# A nanobody against the molybdopterin synthase sulfur carrier subunit

The surface in question combines a largely hydrophobic strand face, an acidic loop and a proline-containing tail. It belongs to the sulfur carrier subunit of molybdopterin synthase from Hyphomicrobiales, and the binder is a nanobody.

Target sequence: MKIIFFAKIREIIGKEEENIAFPENVRTVNDMLSFLKEYNKIYYNVFENYDFLIACDEELVDMDYNISKTKEIAIFPPVTGG

Starting nanobody: QVKLEESGGGSVQTGGSLRLTCAASGRTSSVRFYGWFRQAPGKEREFVSGISSSGRPTGYADSVKGRFTISRDNAKNTVDLQMNSLKPEDTAIYYCAAIEFIEEGGRRDLAYYWGQGTQVTVSS

Folding the sequences together gives this model.
Amino acid sequence: MKIIFFAKIREIIGKEEENIAFPENVRTVNDMLSFLKEYNKIYYNVFENYDFLIACDEELVDMDYNISKTKEIAIFPPVTGG
Amino acid sequence: QVKLEESGGGSVQTGGSLRLTCAASGRTSSVRFYGWFRQAPGKEREFVSGISSSGRPTGYADSVKGRFTISRDNAKNTVDLQMNSLKPEDTAIYYCAAIEFIEEGGRRDLAYYWGQGTQVTVSS
Repeated sequence: MKIIFFAKIREIIGKEEENIAFPENVRTVNDMLSFLKEYNKIYYNVFENYDFLIACDEELVDMDYNISKTKEIAIFPPVTGG
Repeated sequence: QVKLEESGGGSVQTGGSLRLTCAASGRTSSVRFYGWFRQAPGKEREFVSGISSSGRPTGYADSVKGRFTISRDNAKNTVDLQMNSLKPEDTAIYYCAAIEFIEEGGRRDLAYYWGQGTQVTVSS
């Protein structure tokens, strides 16, 4: 699974993308976020302290969206100057 | 450049309904997402609901699930938010947003476009 970070989230994490193989029990966006929080303390900080939106294969999705067939996930802030 | 104009705001009593409309114009073919956001007095702007450019609703804030419905009319290039069972805590300025993926200097990024906002006031 490729994860792409944008704008302020990219700046905080310090990289543009991450490649992660999720275990079989990670099925939804919410499951993925929980896994990432345990994976790295930087992700924990971002997902706990900053607002963000999720797109799967360039489609904006909610937390219950199933990611089993998703190839690419984008994580970006909901508010920017613009 | 995308231009967004909100309409349909106003005052309503608790339990009432309003329908907000966001009219998109200009260069809309590159927009991937539309969304509704709101900002109450003294609070930060928060996400309300999103819809893909293809018209698939993509999410609702927990505080509005079951009460608000987002929809898109591709022919009219509008994004609507139907708000039912309104509560005083729904009082806010509601903003339409458009988001597109861009590439600048070989780097993927986002462009955000905002409307001017429309006031919704829900009285007890």

All structures and binding effects here are computed estimates, with nothing measured. Residues are numbered sequentially along each chain, without an antibody numbering scheme. Mutations are always in the binder, and each design is compared with the baseline, the best design up to that point.

## CDR1 and CDR2 at the acidic loop

Together, R32S, F33G and T58I leave the binder with a far tighter predicted grip. The starting nanobody has no reliable placement. Now its Ser32 hydrogen-bonds to the backbone of target Glu58 and pairs backbone to backbone with Leu60, which Gly33 grazes. Binder Ile58 lies against target Leu60, Val61 and Asp62. Smaller CDR1 side chains may let the backbones meet, though no mutation can be credited alone. This becomes the baseline.

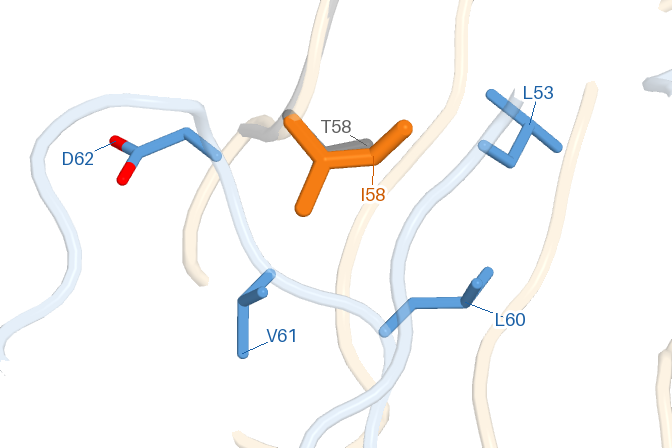
T58I near target Leu60, Val61 and Asp62, with the old binder laid onto the new pose (old side chain gray, new orange, target residues blue). The close-ups each come from a single predicted structure, whose polar contacts are dashed; some don't hold up in repeat predictions, and the text doesn't count them.

## CDR3 on the strand face

With F101Q and R108V, predicted affinity falls sharply and the pose becomes uncertain. In the baseline, binder Phe101 covers target Phe6, Ala55, Glu58, Ala74 and Phe76. Binder Arg108 leans on target Phe6, makes a backbone hydrogen bond with Arg10, and forms salt bridges with Glu58 and Glu72. Removing both ring and charge probably leaves CDR3 unanchored.

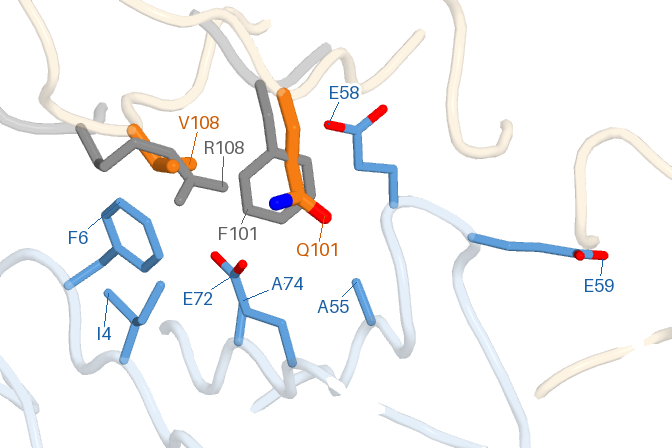
F101Q and R108V near target Phe6, Glu58 and Glu72.

For D109G and L110F, computed binding stays about level. Binder position 109 only skims target Phe6 either way. Phe110 keeps the leucine's contacts with target Phe6 and Phe76 and adds Ala7, Pro77 and Thr80, while binder Arg108 loses its bond to target Arg10. Wider contact brings no net gain, and the baseline stands.

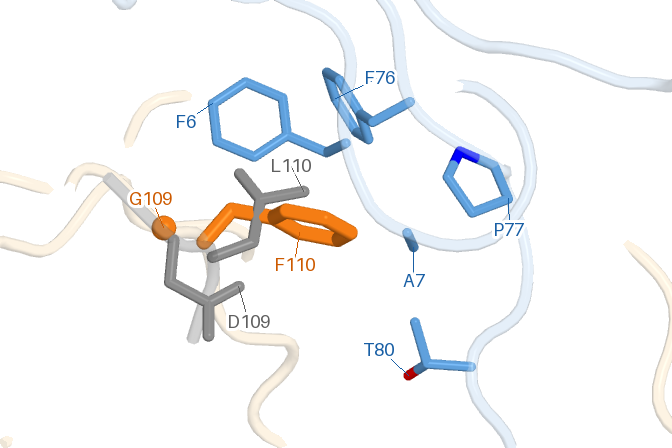
L110F and D109G near target Phe6, Phe76 and Thr80.

F101M and R108S weaken the modelled interaction. Of the ring's target partners, Met101 retains only Glu58 and Ala74. Ser108 rests on target Ile4 and Phe6 but cannot form salt bridges, so lost charge and reduced coverage are both plausible causes.

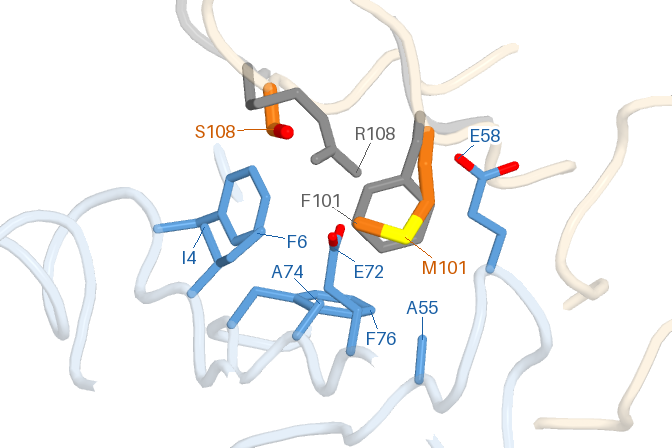
F101M and R108S near target Ile4, Phe6, Glu58 and Ala74.

S32E and F101R probably leave the binder much weaker, as the prediction no longer settles on a pose. Glutamate would bring negative charge to the target's acidic loop, where serine made a hydrogen bond, and arginine would put a charge on the hydrophobic patch around target Phe6.

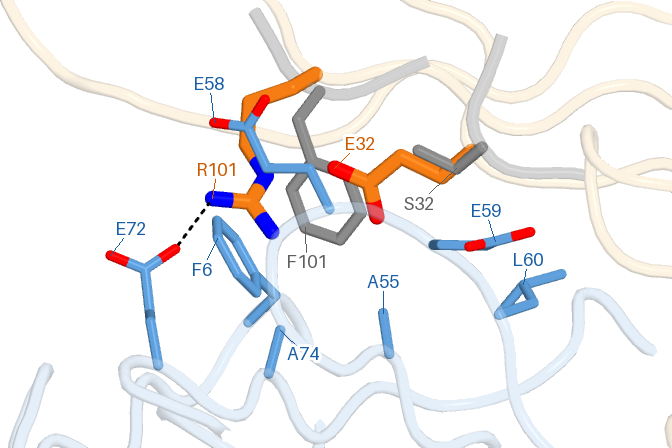
F101R and S32E near target Phe6, Glu58 and Leu60.

## The charged rim and the acidic loop

After R56S and R107D, predicted affinity holds roughly steady, and the baseline is kept. Binder Arg56 gives up a salt bridge with target Asp62. Binder Arg107 gives up one with target Glu16, along with an unfavorable approach to Arg10. Neither replacement makes lasting contact, and binder Arg108 again loses its Arg10 bond. These salt bridges appear dispensable.

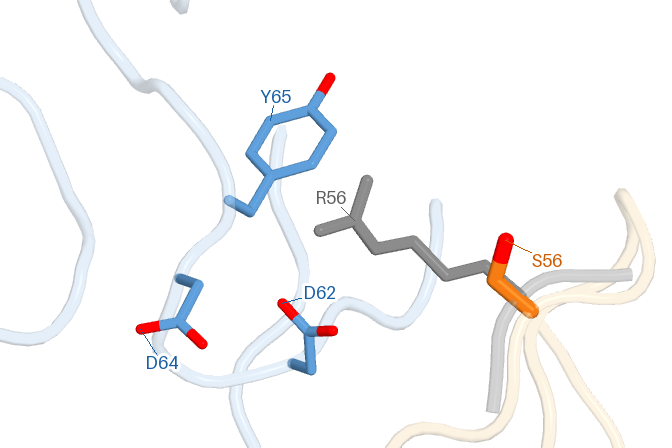
R56S near target Asp62, Asp64 and Tyr65.

With R56Y and I58K, computed binding drops steeply. Tyr56 trades the Asp62 salt bridge for a light touch on target Glu59, and Lys58 leaves target Leu60 and Val61, only brushing Asp62. Binder Ser32 loses its backbone pairing, and Arg108 nears the like-charged target Lys2. Since the previous design tolerates losing Arg56, the lysine is the likelier cause.

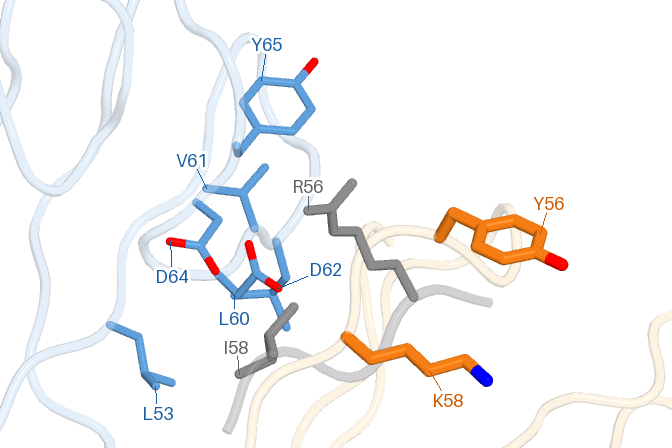
I58K and R56Y near target Leu60, Val61 and Asp62.

Y34K and I58L badly undermine the predicted interaction. Lys34 loses the tyrosine's faint contact with target Leu60. Leu58 still meets target Leu60 and Val61 but misses Asp62, and binder Phe47 parts from target Leu53. These modest changes do not fully explain so large a drop.

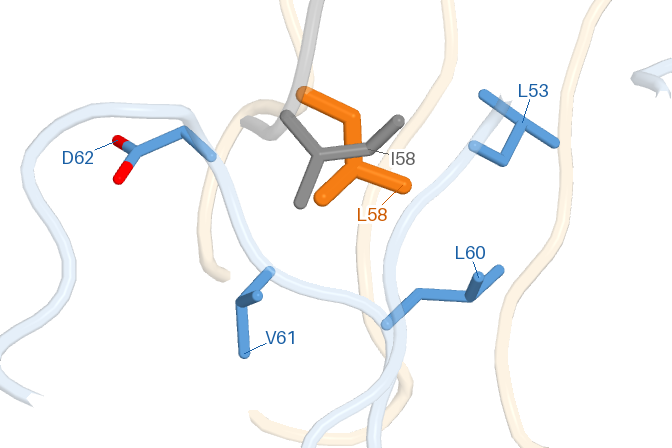
I58L near target Leu53, Leu60, Val61 and Asp62.

S32K, G33L and R107E are expected to leave binding far weaker, with no dependable pose. Binder position 107 has already accepted an acid, which points to CDR1. Bulk replacing serine and glycine may block the close approach to target Glu58 and Leu60, even when the new charge complements the loop.

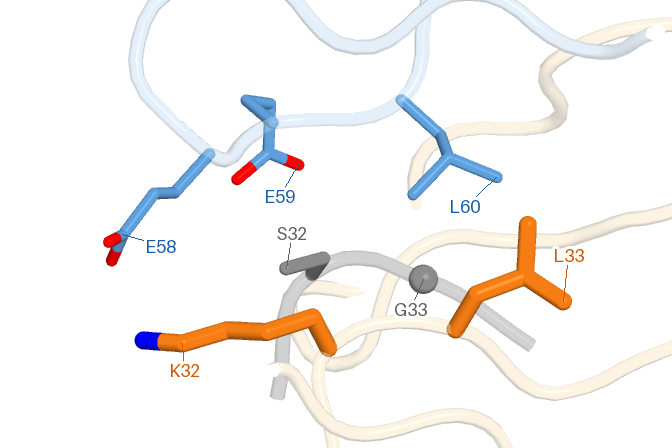
S32K and G33L near target Glu58, Glu59 and Leu60.

## From the strand face to the tail

With S53A and L110W, modelled affinity falls. Binder position 53 stays marginal to target Glu59. Trp110 spreads beyond target Phe6 and Phe76 onto Glu58, Ala55 and Ala74, and binder Phe101 loses those alanines, suggesting that the rings compete. Binder Arg107 also loses its salt bridge. New contacts from binder Ile99 to target Leu60 and binder Tyr112 to target Val79 do not compensate.

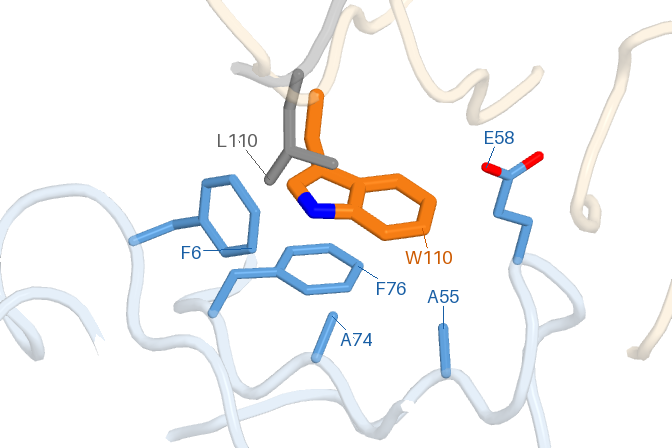
L110W near target Phe6, Ala55, Ala74 and Phe76.

For E103Y and Y112W, predicted binding goes up, making this the baseline. Binder position 103 has no stable target contact before or after. Trp112 gives up the tyrosine's hydrogen bond to the target Pro77 backbone, keeps Thr80, and adds Phe76 and Pro78. Binder Ile99 gains target Leu60, while Arg108 loses its Arg10 bond. The larger ring plausibly suits this nonpolar stretch, although removing an acid may also help against an acidic target.

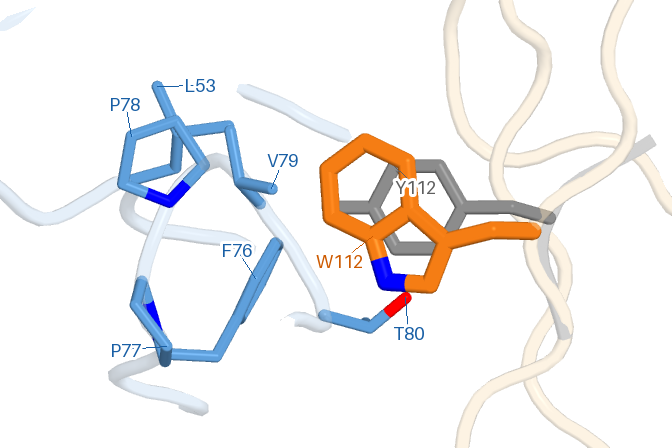
Y112W near target Phe76, Pro78 and Thr80.

Y34T and P57I greatly weaken the computed interaction. Thr34 no longer reaches target Leu60, and binder position 57 still just grazes target Asp62. Binder Arg45, Ser52 and Arg56 pick up target Thr80, Leu60 and Val61 respectively, but Ser32 loses its backbone pairing and Ile58 loses Asp62. The mutated residues may matter mainly by supporting the binder's loops.

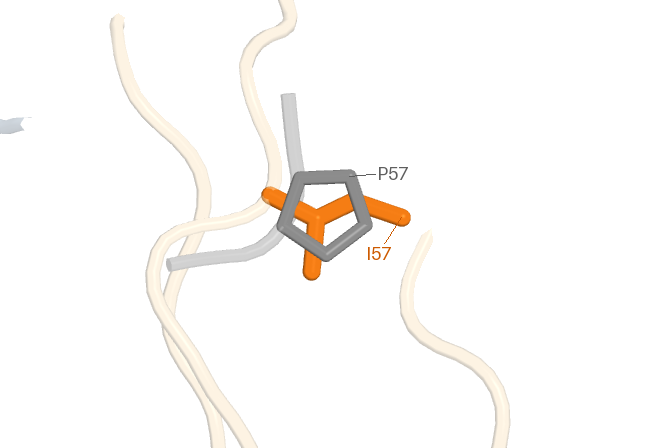
P57I, with no target residue near enough to be drawn.

I58K, R107H and W112I leave predicted binding far looser, and the pose shifts. Lys58 abandons the isoleucine's patch for a salt bridge with target Glu59, His107 loses a faint contact with target Glu16, and Ile112 keeps only target Phe76. Binder Ser32 loses its backbone pairing, Phe47 leaves target Leu53, and Phe37 slides from target Pro78 to Leu53 and Leu60. The new salt bridge seems a poor exchange for hydrophobic fit.

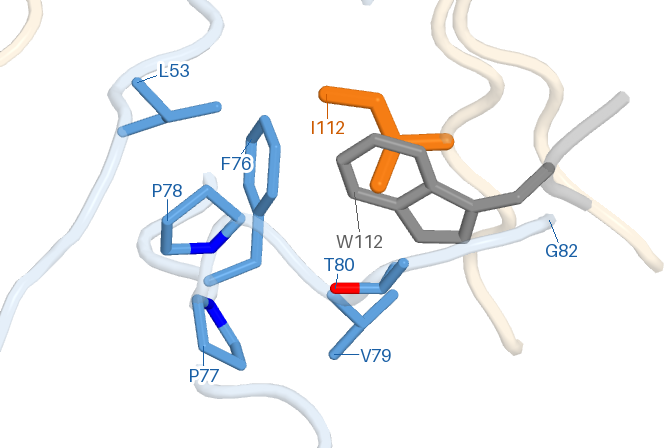
W112I near target Phe76, Pro78 and Thr80.

## CDR3 around target Phe76

With I99L and F101Y, predicted affinity rises, and both join the baseline. Leu99 touches target Leu60 and Phe76 as isoleucine did, while Tyr101 keeps Glu58 but leaves Phe6, Ala55 and Ala74. Binder Arg108 leaves target Phe6. Binder Trp112 trades packing against target Phe76 and Pro78 for Leu53 and a hydrogen bond to the Pro78 backbone. That reseating may help, but the contacts do not clearly explain the gain.

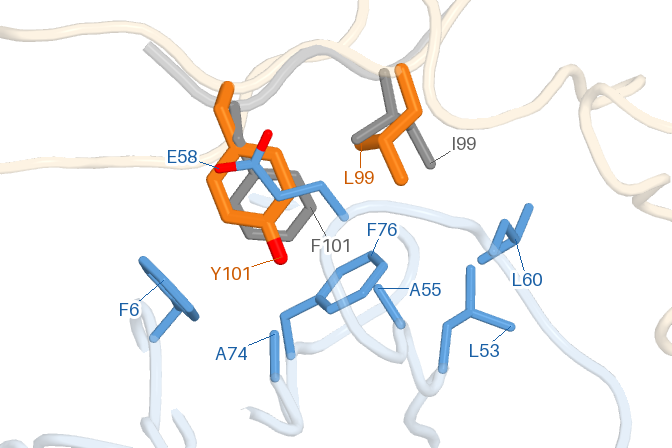
F101Y and I99L near target Glu58, Leu60 and Phe76.

For Y101N and R108H, computed binding goes down. Asn101 still lies against target Glu58, but His108 only brushes Phe6, Glu58 and Glu72. Shorter and mostly uncharged, it loses the arginine's salt bridges, a likely cause, though the missing ring at 101 may contribute.

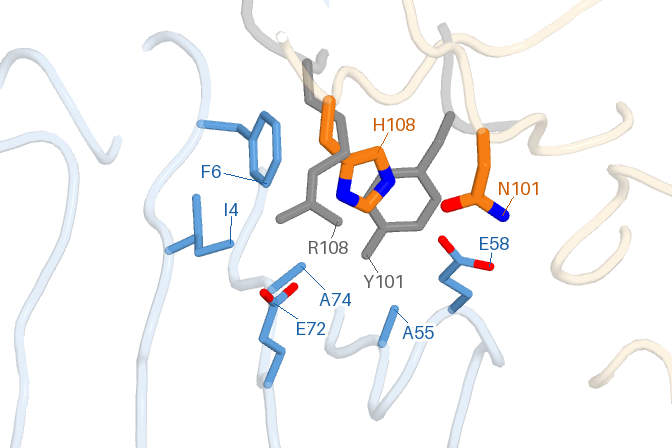
R108H and Y101N near target Phe6, Glu58 and Glu72.

L99F and L110F severely undermine the modelled interaction. Phe99 keeps target Leu60 and Phe76, whereas Phe110 holds Phe6 but loses Phe76. Binder Trp112 regains packing with target Pro78. Phe110 is tolerated in an earlier design, so crowding from Phe99, or from the rings together, is a reasonable inference.

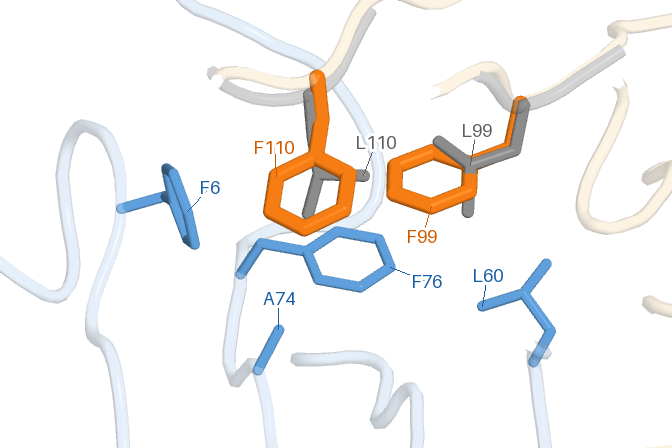
L110F and L99F near target Phe6, Leu60 and Phe76.

I58V and W112R are predicted to leave the binder much weaker. Val58 retains the isoleucine's target partners with a smaller side chain. Arg112 hydrogen-bonds to the backbone of target Pro77 and Pro78 and to Thr80, against which it also rests, but loses Leu53. Extra polar bonds apparently cannot replace the hydrophobic bulk removed.

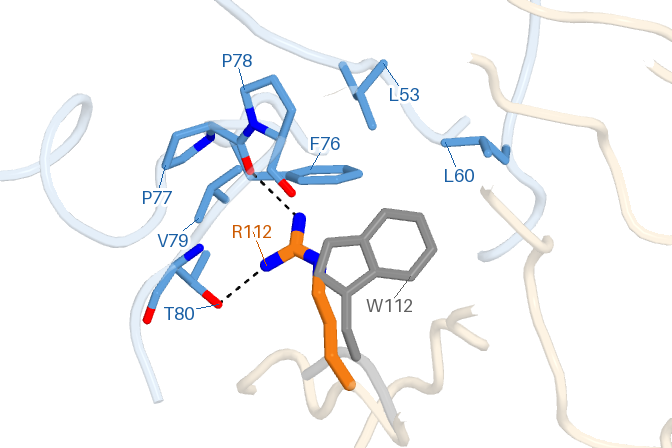
W112R near target Leu53, Pro77, Pro78 and Thr80.

## What the target wants

The best design carries R32S, F33G, T58I, I99L, F101Y, E103Y and Y112W. It has a confidently modelled interface and is predicted to bind far better than the start.

Final nanobody: QVKLEESGGGSVQTGGSLRLTCAASGRTSSVSGYGWFRQAPGKEREFVSGISSSGRPIGYADSVKGRFTISRDNAKNTVDLQMNSLKPEDTAIYYCAALEYIYEGGRRDLAWYWGQGTQVTVSS

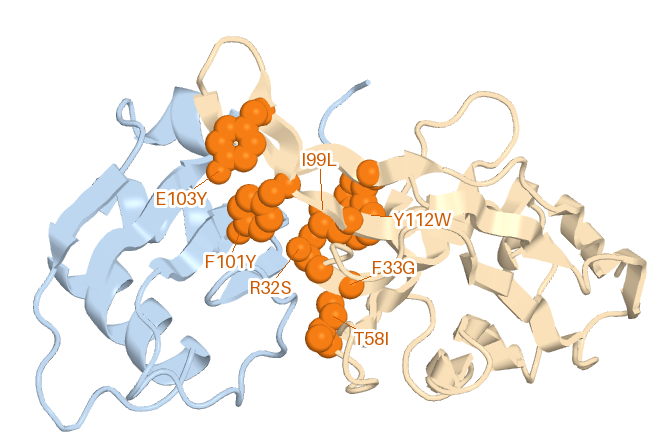
The final complex, with the target pale blue, the binder pale orange and side chains that differ from the start as orange spheres.

At the acidic loop, the predictions favor small residues at binder positions 32 and 33, allowing backbone pairing with target Leu60, and isoleucine at 58 against Leu60, Val61 and Asp62. On the strand face, they favor binder leucines at 99 and 110 around target Phe76, an aromatic ring at 101, and arginine at 108 for target Glu58 and Glu72. Toward the tail, binder Trp112, Phe37 and Phe47 together cover target Leu53, Pro78 and Val79.

The arginines at binder positions 56 and 107 look optional. The predictions argue against bulk at 32 and 33, replacing Tyr34, lysine at 58, crowding CDR3 with more rings at 99 and 110, and giving up the aromatic at 112. Most of these preferences are inferred from mutations made in combination.